# Side-chain changes in a nanobody against a Fis family transcriptional regulator

How can a binder cover hydrophobic side chains while satisfying the charges and backbone groups among them? This site on a Fis family transcriptional regulator poses that problem, mixing leucine, valine and methionine with aspartate and arginine across helices and strands.

Target sequence: MRKTDRKIDNELRLKLTEVCEQALKDITGFQWLTHLVNYEDFPNSLMVVCVFDTNENLKNYLQSDDSQALISLIQAEFKTMDIKLKRLGDHIAYDSEENCNQYHNGNWALRLG

Starting nanobody: EVQLVESGGGVVQPGRSLRLSCAASGFTIRPYSMHWVRQAPGKGLEWIGNIWLLGTTEYNPSLKSLVTISRDDSTNTLYLQMNSLRAEDTAIYYCARELFEGTDFDYWGKGTLVTVSS

All structures and shifts in binding described here come from computation, and none is measured. Numbering runs sequentially along each chain, without an antibody scheme. Every change is made in the binder's recognition loops (CDR1 to CDR3), on the best design so far, called the template.

1. Binder Thr28 hydrogen-bonds to target Asp90, Leu54 rests against target Leu36, Val37 and Ser45, and Leu99 grazes target Leu62. Would you expect p.Thr28Gln, p.Leu54Ile and p.Leu99Phe together to destabilise the complex? Yes, it is likely destabilised severely. No reliable pose emerges, and this variant alone cannot apportion the blame.

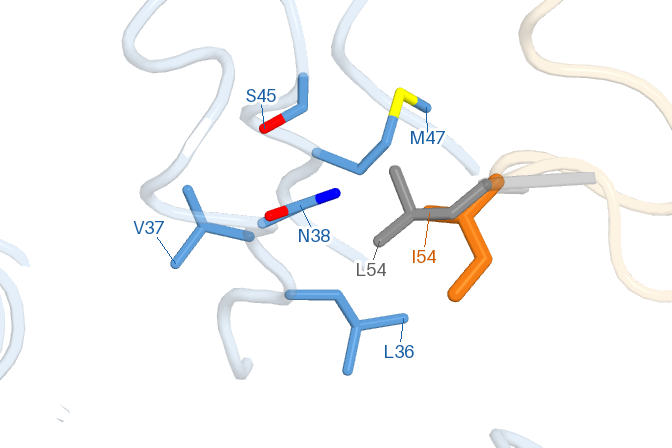
p.Leu54Ile, overlaid on the template's pose near target Leu36, Val37 and Ser45, with the old side chain gray, the new orange and target residues blue. These views use one predicted model apiece and draw its polar contacts as dashes; the text follows the consensus of the predictions, so the two can differ.

2. In the model, does p.Thr28Arg, replacing CDR1's hydrogen-bond partner for target Asp90, tighten or loosen the complex? Neither appreciably, so the template stays. Arginine lies against Asp90 without that bond, and binder Arg30 and Leu54 lose some contacts. Attraction between opposite charges may offset these losses.

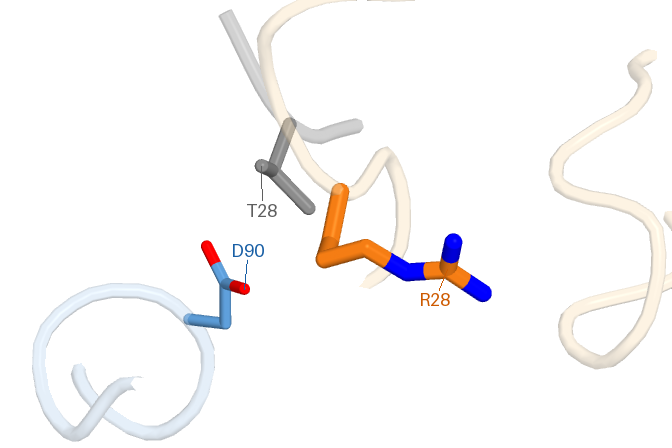
p.Thr28Arg beside target Asp90.

3. Binder Leu54 in CDR2 meets target Leu36, Val37 and Ser45. Does p.Leu54Ile alone strengthen, weaken or preserve binding? It weakens it, by this estimate, and leaves the pose uncertain. Isoleucine is equally large, so its branching beside the backbone may be the trouble.

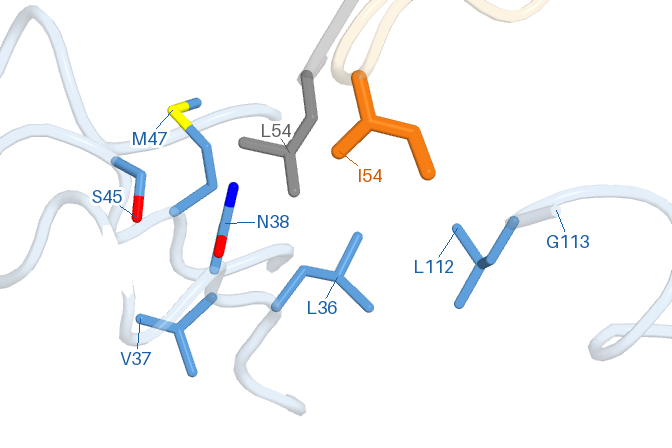
p.Leu54Ile near target Leu36, Val37 and Ser45.

4. Binder Arg30 in CDR1 hydrogen-bonds to the backbone of target Asn44 and Ser45 and touches Met47. Is p.Arg30Tyr tolerated? No, predicted affinity falls sharply. The new contacts cannot be trusted, but a rigid ring probably cannot reproduce arginine's flexible reach and multiple hydrogen-bond donors.

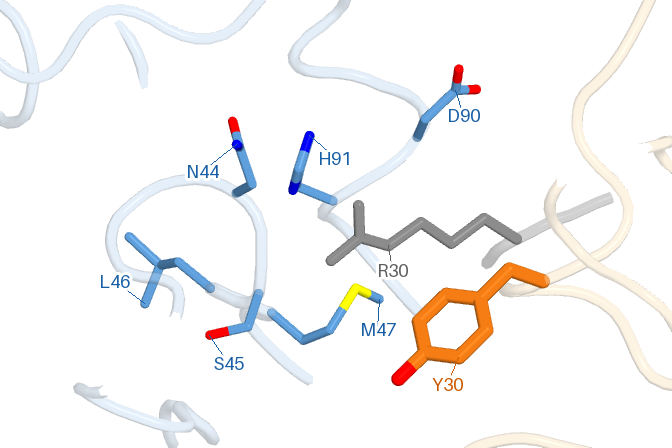
p.Arg30Tyr near target Asn44, Ser45 and Met47.

5. Binder Leu53 in CDR2 sits against target strand residues Leu36 and Val49. Could p.Leu53Phe boost binding? No, it likely reduces it. The model finds no dependable placement, perhaps because the ring is too broad for this hydrophobic patch.

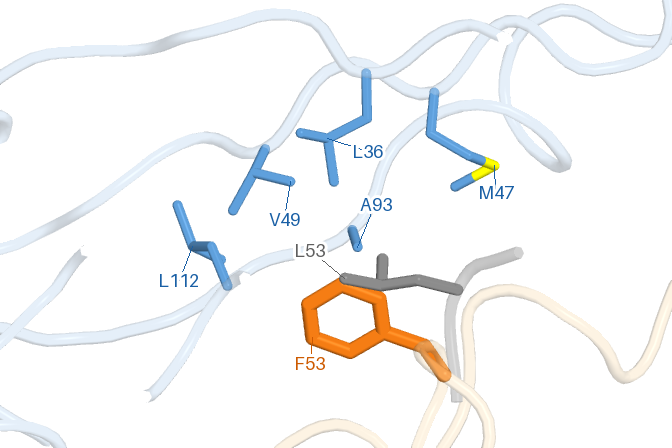
p.Leu53Phe near target Leu36, Met47 and Val49.

6. Binder Phe100 in CDR3 covers target helix residues Asn55, Leu58 and Leu62. Is p.Phe100Ile helpful, harmful or neutral? It is about neutral in the prediction and is not kept. Isoleucine retains Asn55 and Leu58 and trades Leu62 for target Lys59, suggesting that the ring is dispensable.

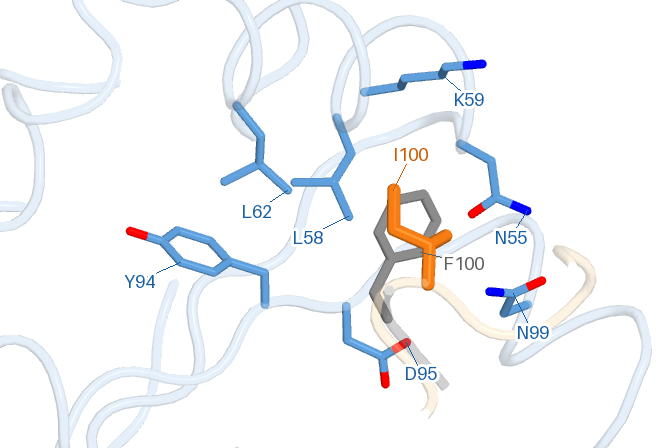
p.Phe100Ile near target Asn55, Leu58, Lys59 and Leu62.

7. Binder Pro31 in CDR1 leans on target Asp90. Would you expect p.Pro31Asn to destabilise the complex? Yes, predicted stability drops steeply, with no convincing pose. Proline restricts its own backbone, so replacing it may let the loop lose a useful shape.

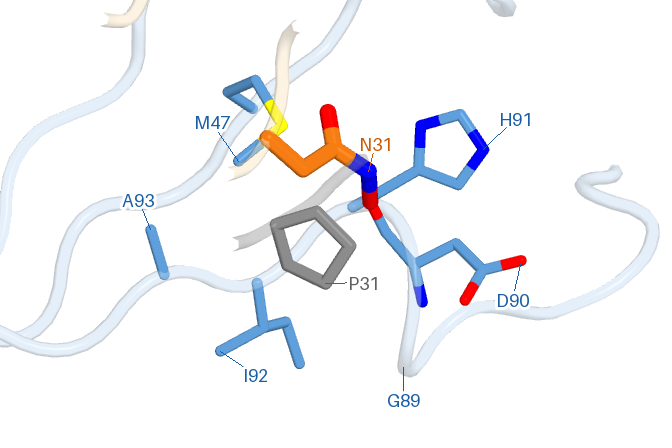
p.Pro31Asn near target Met47, Asp90 and Ala93.

8. Does p.Pro31Glu, at that same contact with target Asp90, tighten or loosen the modelled complex? It loosens it greatly. The geometry is unresolved, although repulsion between the two carboxylates could add to the cost of losing proline.

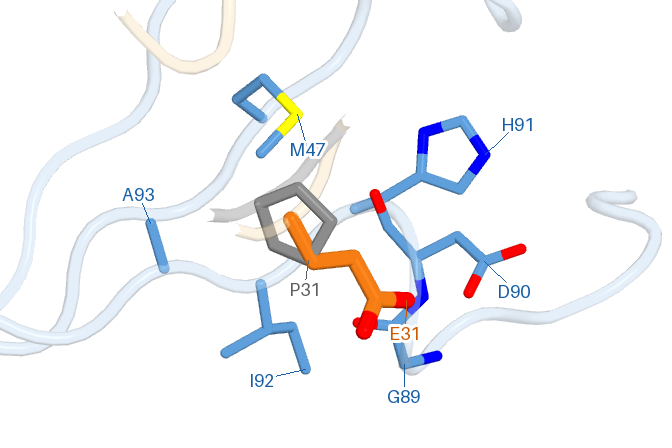
p.Pro31Glu, overlaid on the template's pose near target Met47 and Asp90.

9. What is the best estimate for p.Pro31Ile, which puts a hydrophobic side chain where proline meets target Asp90? Predicted binding is much weaker, and the pose is again doubtful. Since a nonpolar replacement also fares badly, proline's shape probably matters more than its hydrophobicity.

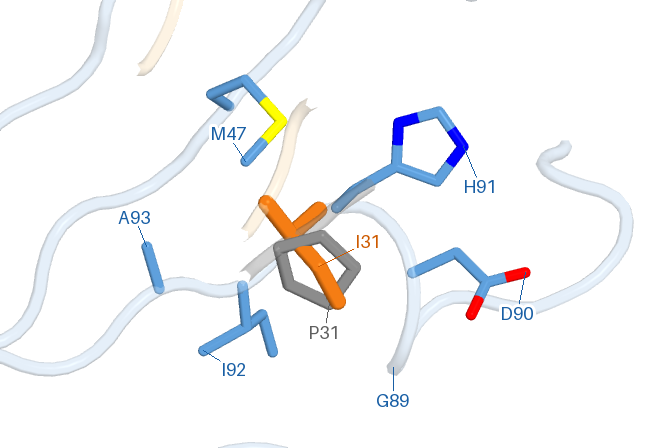
p.Pro31Ile near target Met47, Asp90 and Ala93.

10. Is p.Leu53Met tolerated where the binder's leucine contacts target Leu36 and Val49? No, much of the predicted affinity is lost, and no clear pose remains. With both methionine and phenylalanine disfavoured, this patch seems to prefer leucine's compact, forked shape.

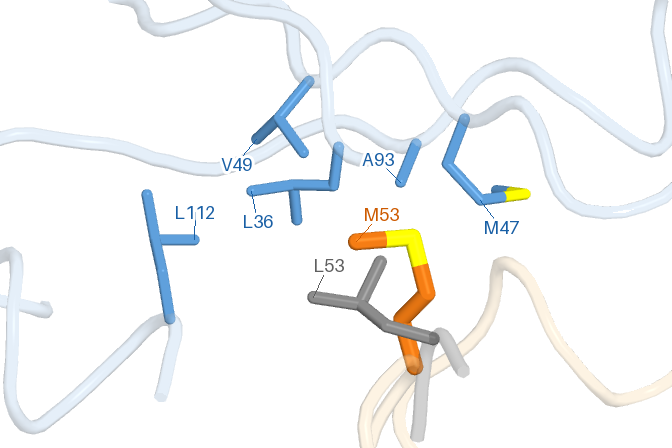
p.Leu53Met near target Leu36, Met47 and Val49.

11. Binder Glu58 in CDR2 brushes target His104, while in CDR3 Glu98 has no lasting contact and Phe100 covers target Asn55, Leu58 and Leu62. Could p.Glu58Asp, p.Glu98Thr and p.Phe100Val together boost binding? Yes, they likely do, and all enter the template. Asp58 and Thr98 remain peripheral, and Val100 keeps target Asn55 and Leu58. Binder Arg30 exchanges its hydrogen bond to target Ser45 for one to His91. No single change can be credited.

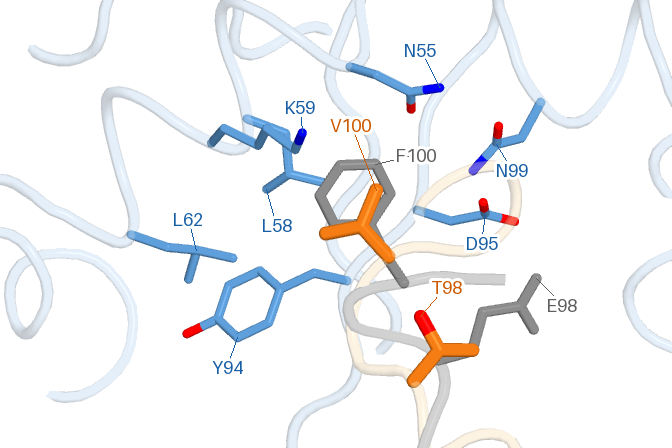
p.Phe100Val and p.Glu98Thr, with target Asn55, Leu58 and Leu62.

12. In the model, does p.Leu54Trp, enlarging the side chain against target Leu36, Val37 and Ser45, tighten or loosen the complex? It stays much the same, as does the template's leucine. Tryptophan adds target Asn38, but binder Leu53 loses target Leu36 and Leu112, so gains and losses may cancel.

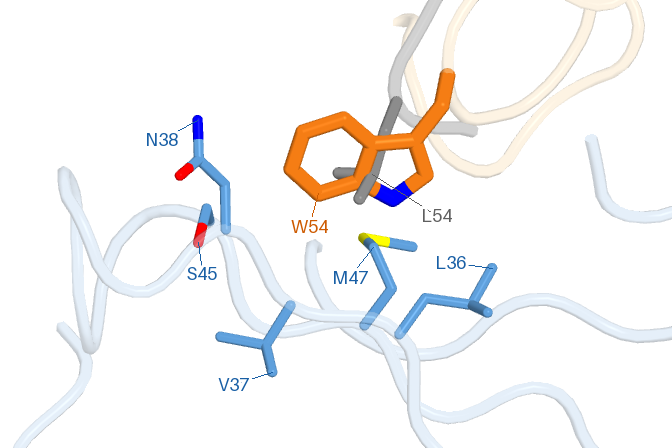
p.Leu54Trp near target Leu36, Val37, Asn38 and Ser45.

13. Binder Thr28 still hydrogen-bonds to target Asp90. Does p.Thr28Arg strengthen, weaken or preserve binding on this template? It strengthens it, by this estimate, and is kept. Arginine again simply lies against Asp90. Binder Pro31 gains target Ala93, Leu53 gains target Met47, and Thr56 bonds to the backbone of target Arg111, although binder Arg30 and Leu54 shed contacts. The same change is neutral in variant 2, so its benefit appears to depend on the surrounding sequence.

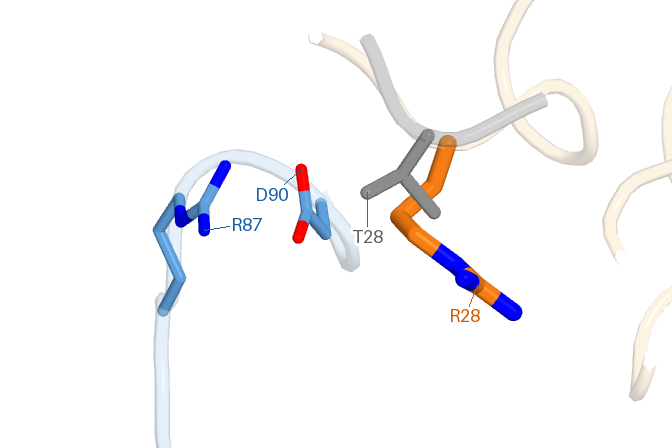
p.Thr28Arg near target Arg87 and Asp90.

14. Binder Arg30 engages target Asn44 and Met47, Leu99 rests on target Leu62, and Gly102 in CDR3 skims target Tyr103. Are p.Arg30Tyr, p.Leu99Met and p.Gly102Ala tolerated together? No, computed affinity falls heavily, without a credible pose. Given variant 4, the tyrosine may suffice to explain this, leaving the other changes unjudged.

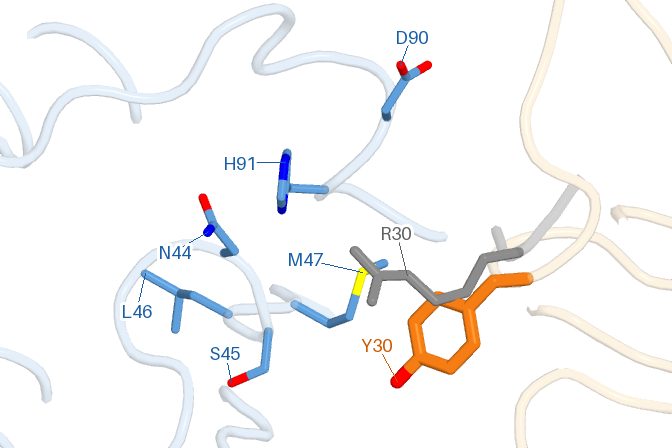
p.Arg30Tyr near target Asn44, Ser45 and Met47.

15. Binder Ile29 in CDR1 makes no persistent contact with the target. Could p.Ile29Leu boost binding? Yes, a large gain is predicted, and it joins the template. Leucine makes no persistent contact either, so the contacts do not explain the result. Better packing within the binder is one possibility.

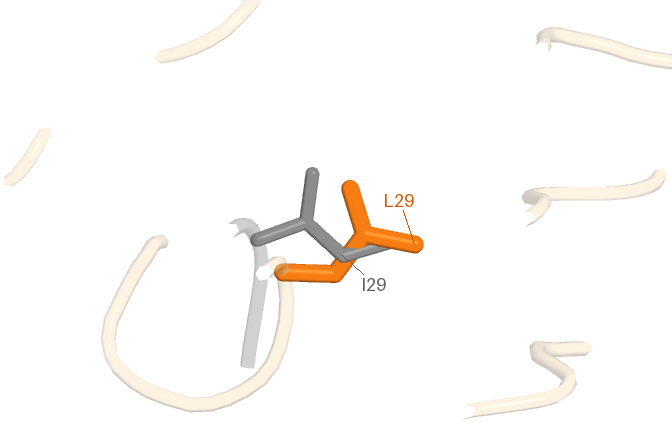
p.Ile29Leu, with no target residue near enough to draw.

16. Binder Leu54 now rests only on target Leu36. Does p.Leu54Arg help, hurt or do neither? It helps in the model and is carried forward. Arginine keeps Leu36 and hydrogen-bonds to the backbone of target Leu112 and Gly113, while binder Thr56 gains a bond to the backbone of target Leu110. Its hydrocarbon stem probably stands in for leucine while its charged tip secures the end of the target chain.

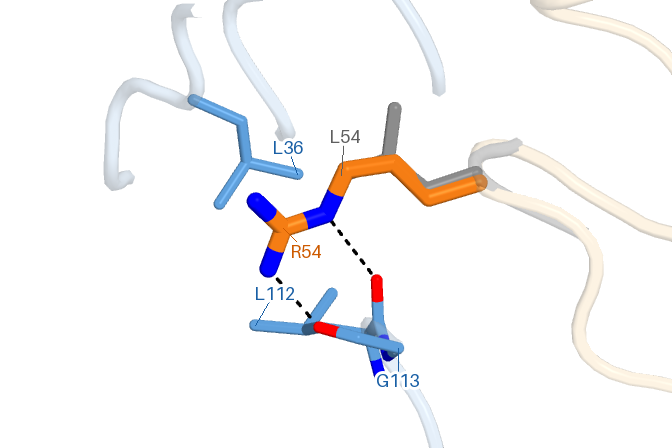
p.Leu54Arg near target Leu36, Leu112 and Gly113.

17. Binder Pro31 now nestles against target Met47, Asp90 and Ala93. Would you expect p.Pro31Lys to destabilise the complex? Yes, markedly so in the prediction. Lysine bonds to the backbone of target Gly89 and Ile92 but gives up Met47 and Asp90, and binder Trp52 and Arg54 lose contacts too. The new bonds apparently cannot replace proline's fit.

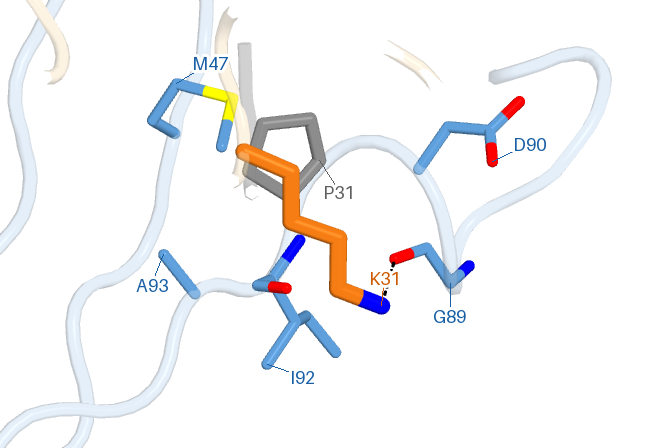
p.Pro31Lys near target Gly89, Asp90, Ile92 and Ala93.

18. Binder Trp52 in CDR2 spans target Val49, Asp95, Arg111 and Leu112. Does p.Trp52Tyr tighten or loosen the modelled complex? It loosens it substantially. Tyrosine keeps only Arg111 and adds target His104, while binder Leu99 loses target Leu62 and Tyr94. The smaller ring probably cannot bridge strand and helix as tryptophan does.

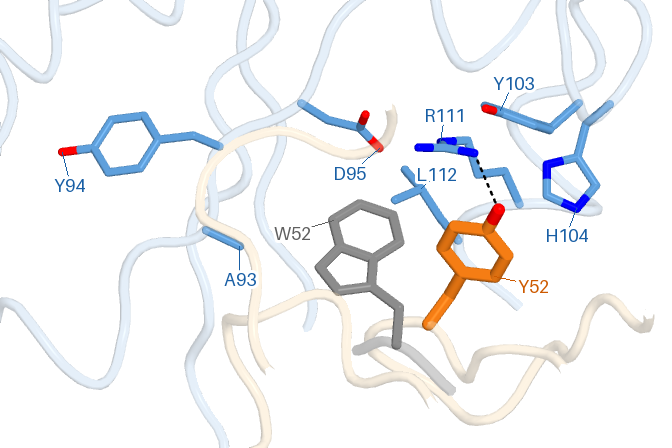
p.Trp52Tyr near target Asp95, His104, Arg111 and Leu112.

The best design overall is variant 16, which carries p.Thr28Arg, p.Ile29Leu, p.Leu54Arg, p.Glu58Asp, p.Glu98Thr and p.Phe100Val. Its interface is modelled with confidence, and its predicted binding is far better than the starting nanobody's.

Final sequence: EVQLVESGGGVVQPGRSLRLSCAASGFRLRPYSMHWVRQAPGKGLEWIGNIWLRGTTDYNPSLKSLVTISRDDSTNTLYLQMNSLRAEDTAIYYCARTLVEGTDFDYWGKGTLVTVSS

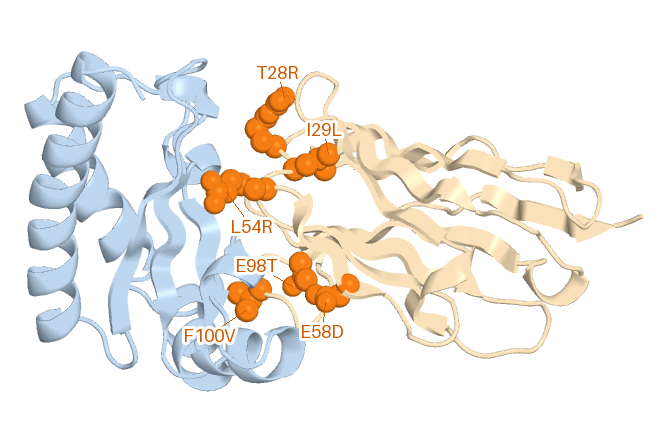
The whole final complex, with the target pale blue, the binder pale orange and side chains that differ from the start as orange spheres.

What does this target want from a binder? The predictions favour a closely fitted hydrophobic centre, with binder Pro31, Trp52 and Leu53 covering target Leu36, Met47, Val49, Ala93 and Leu112. Around it they favour long, positively charged side chains: Arg28 beside target Asp90, Arg30 against target Met47, and Arg54 joining binder Thr56 in bonding to the target's terminal backbone. Leucine is preferred at binder position 29, despite lacking a steady contact.

In CDR3, Leu99 rests on target Leu62 and Tyr94, and Glu101 forms a salt bridge with target Arg111, though neither is tested alone. Position 100 accepts a smaller aliphatic side chain. The predictions argue against replacing Pro31, putting tyrosine at 30 or 52, using phenylalanine or methionine at 53, and placing isoleucine at 54.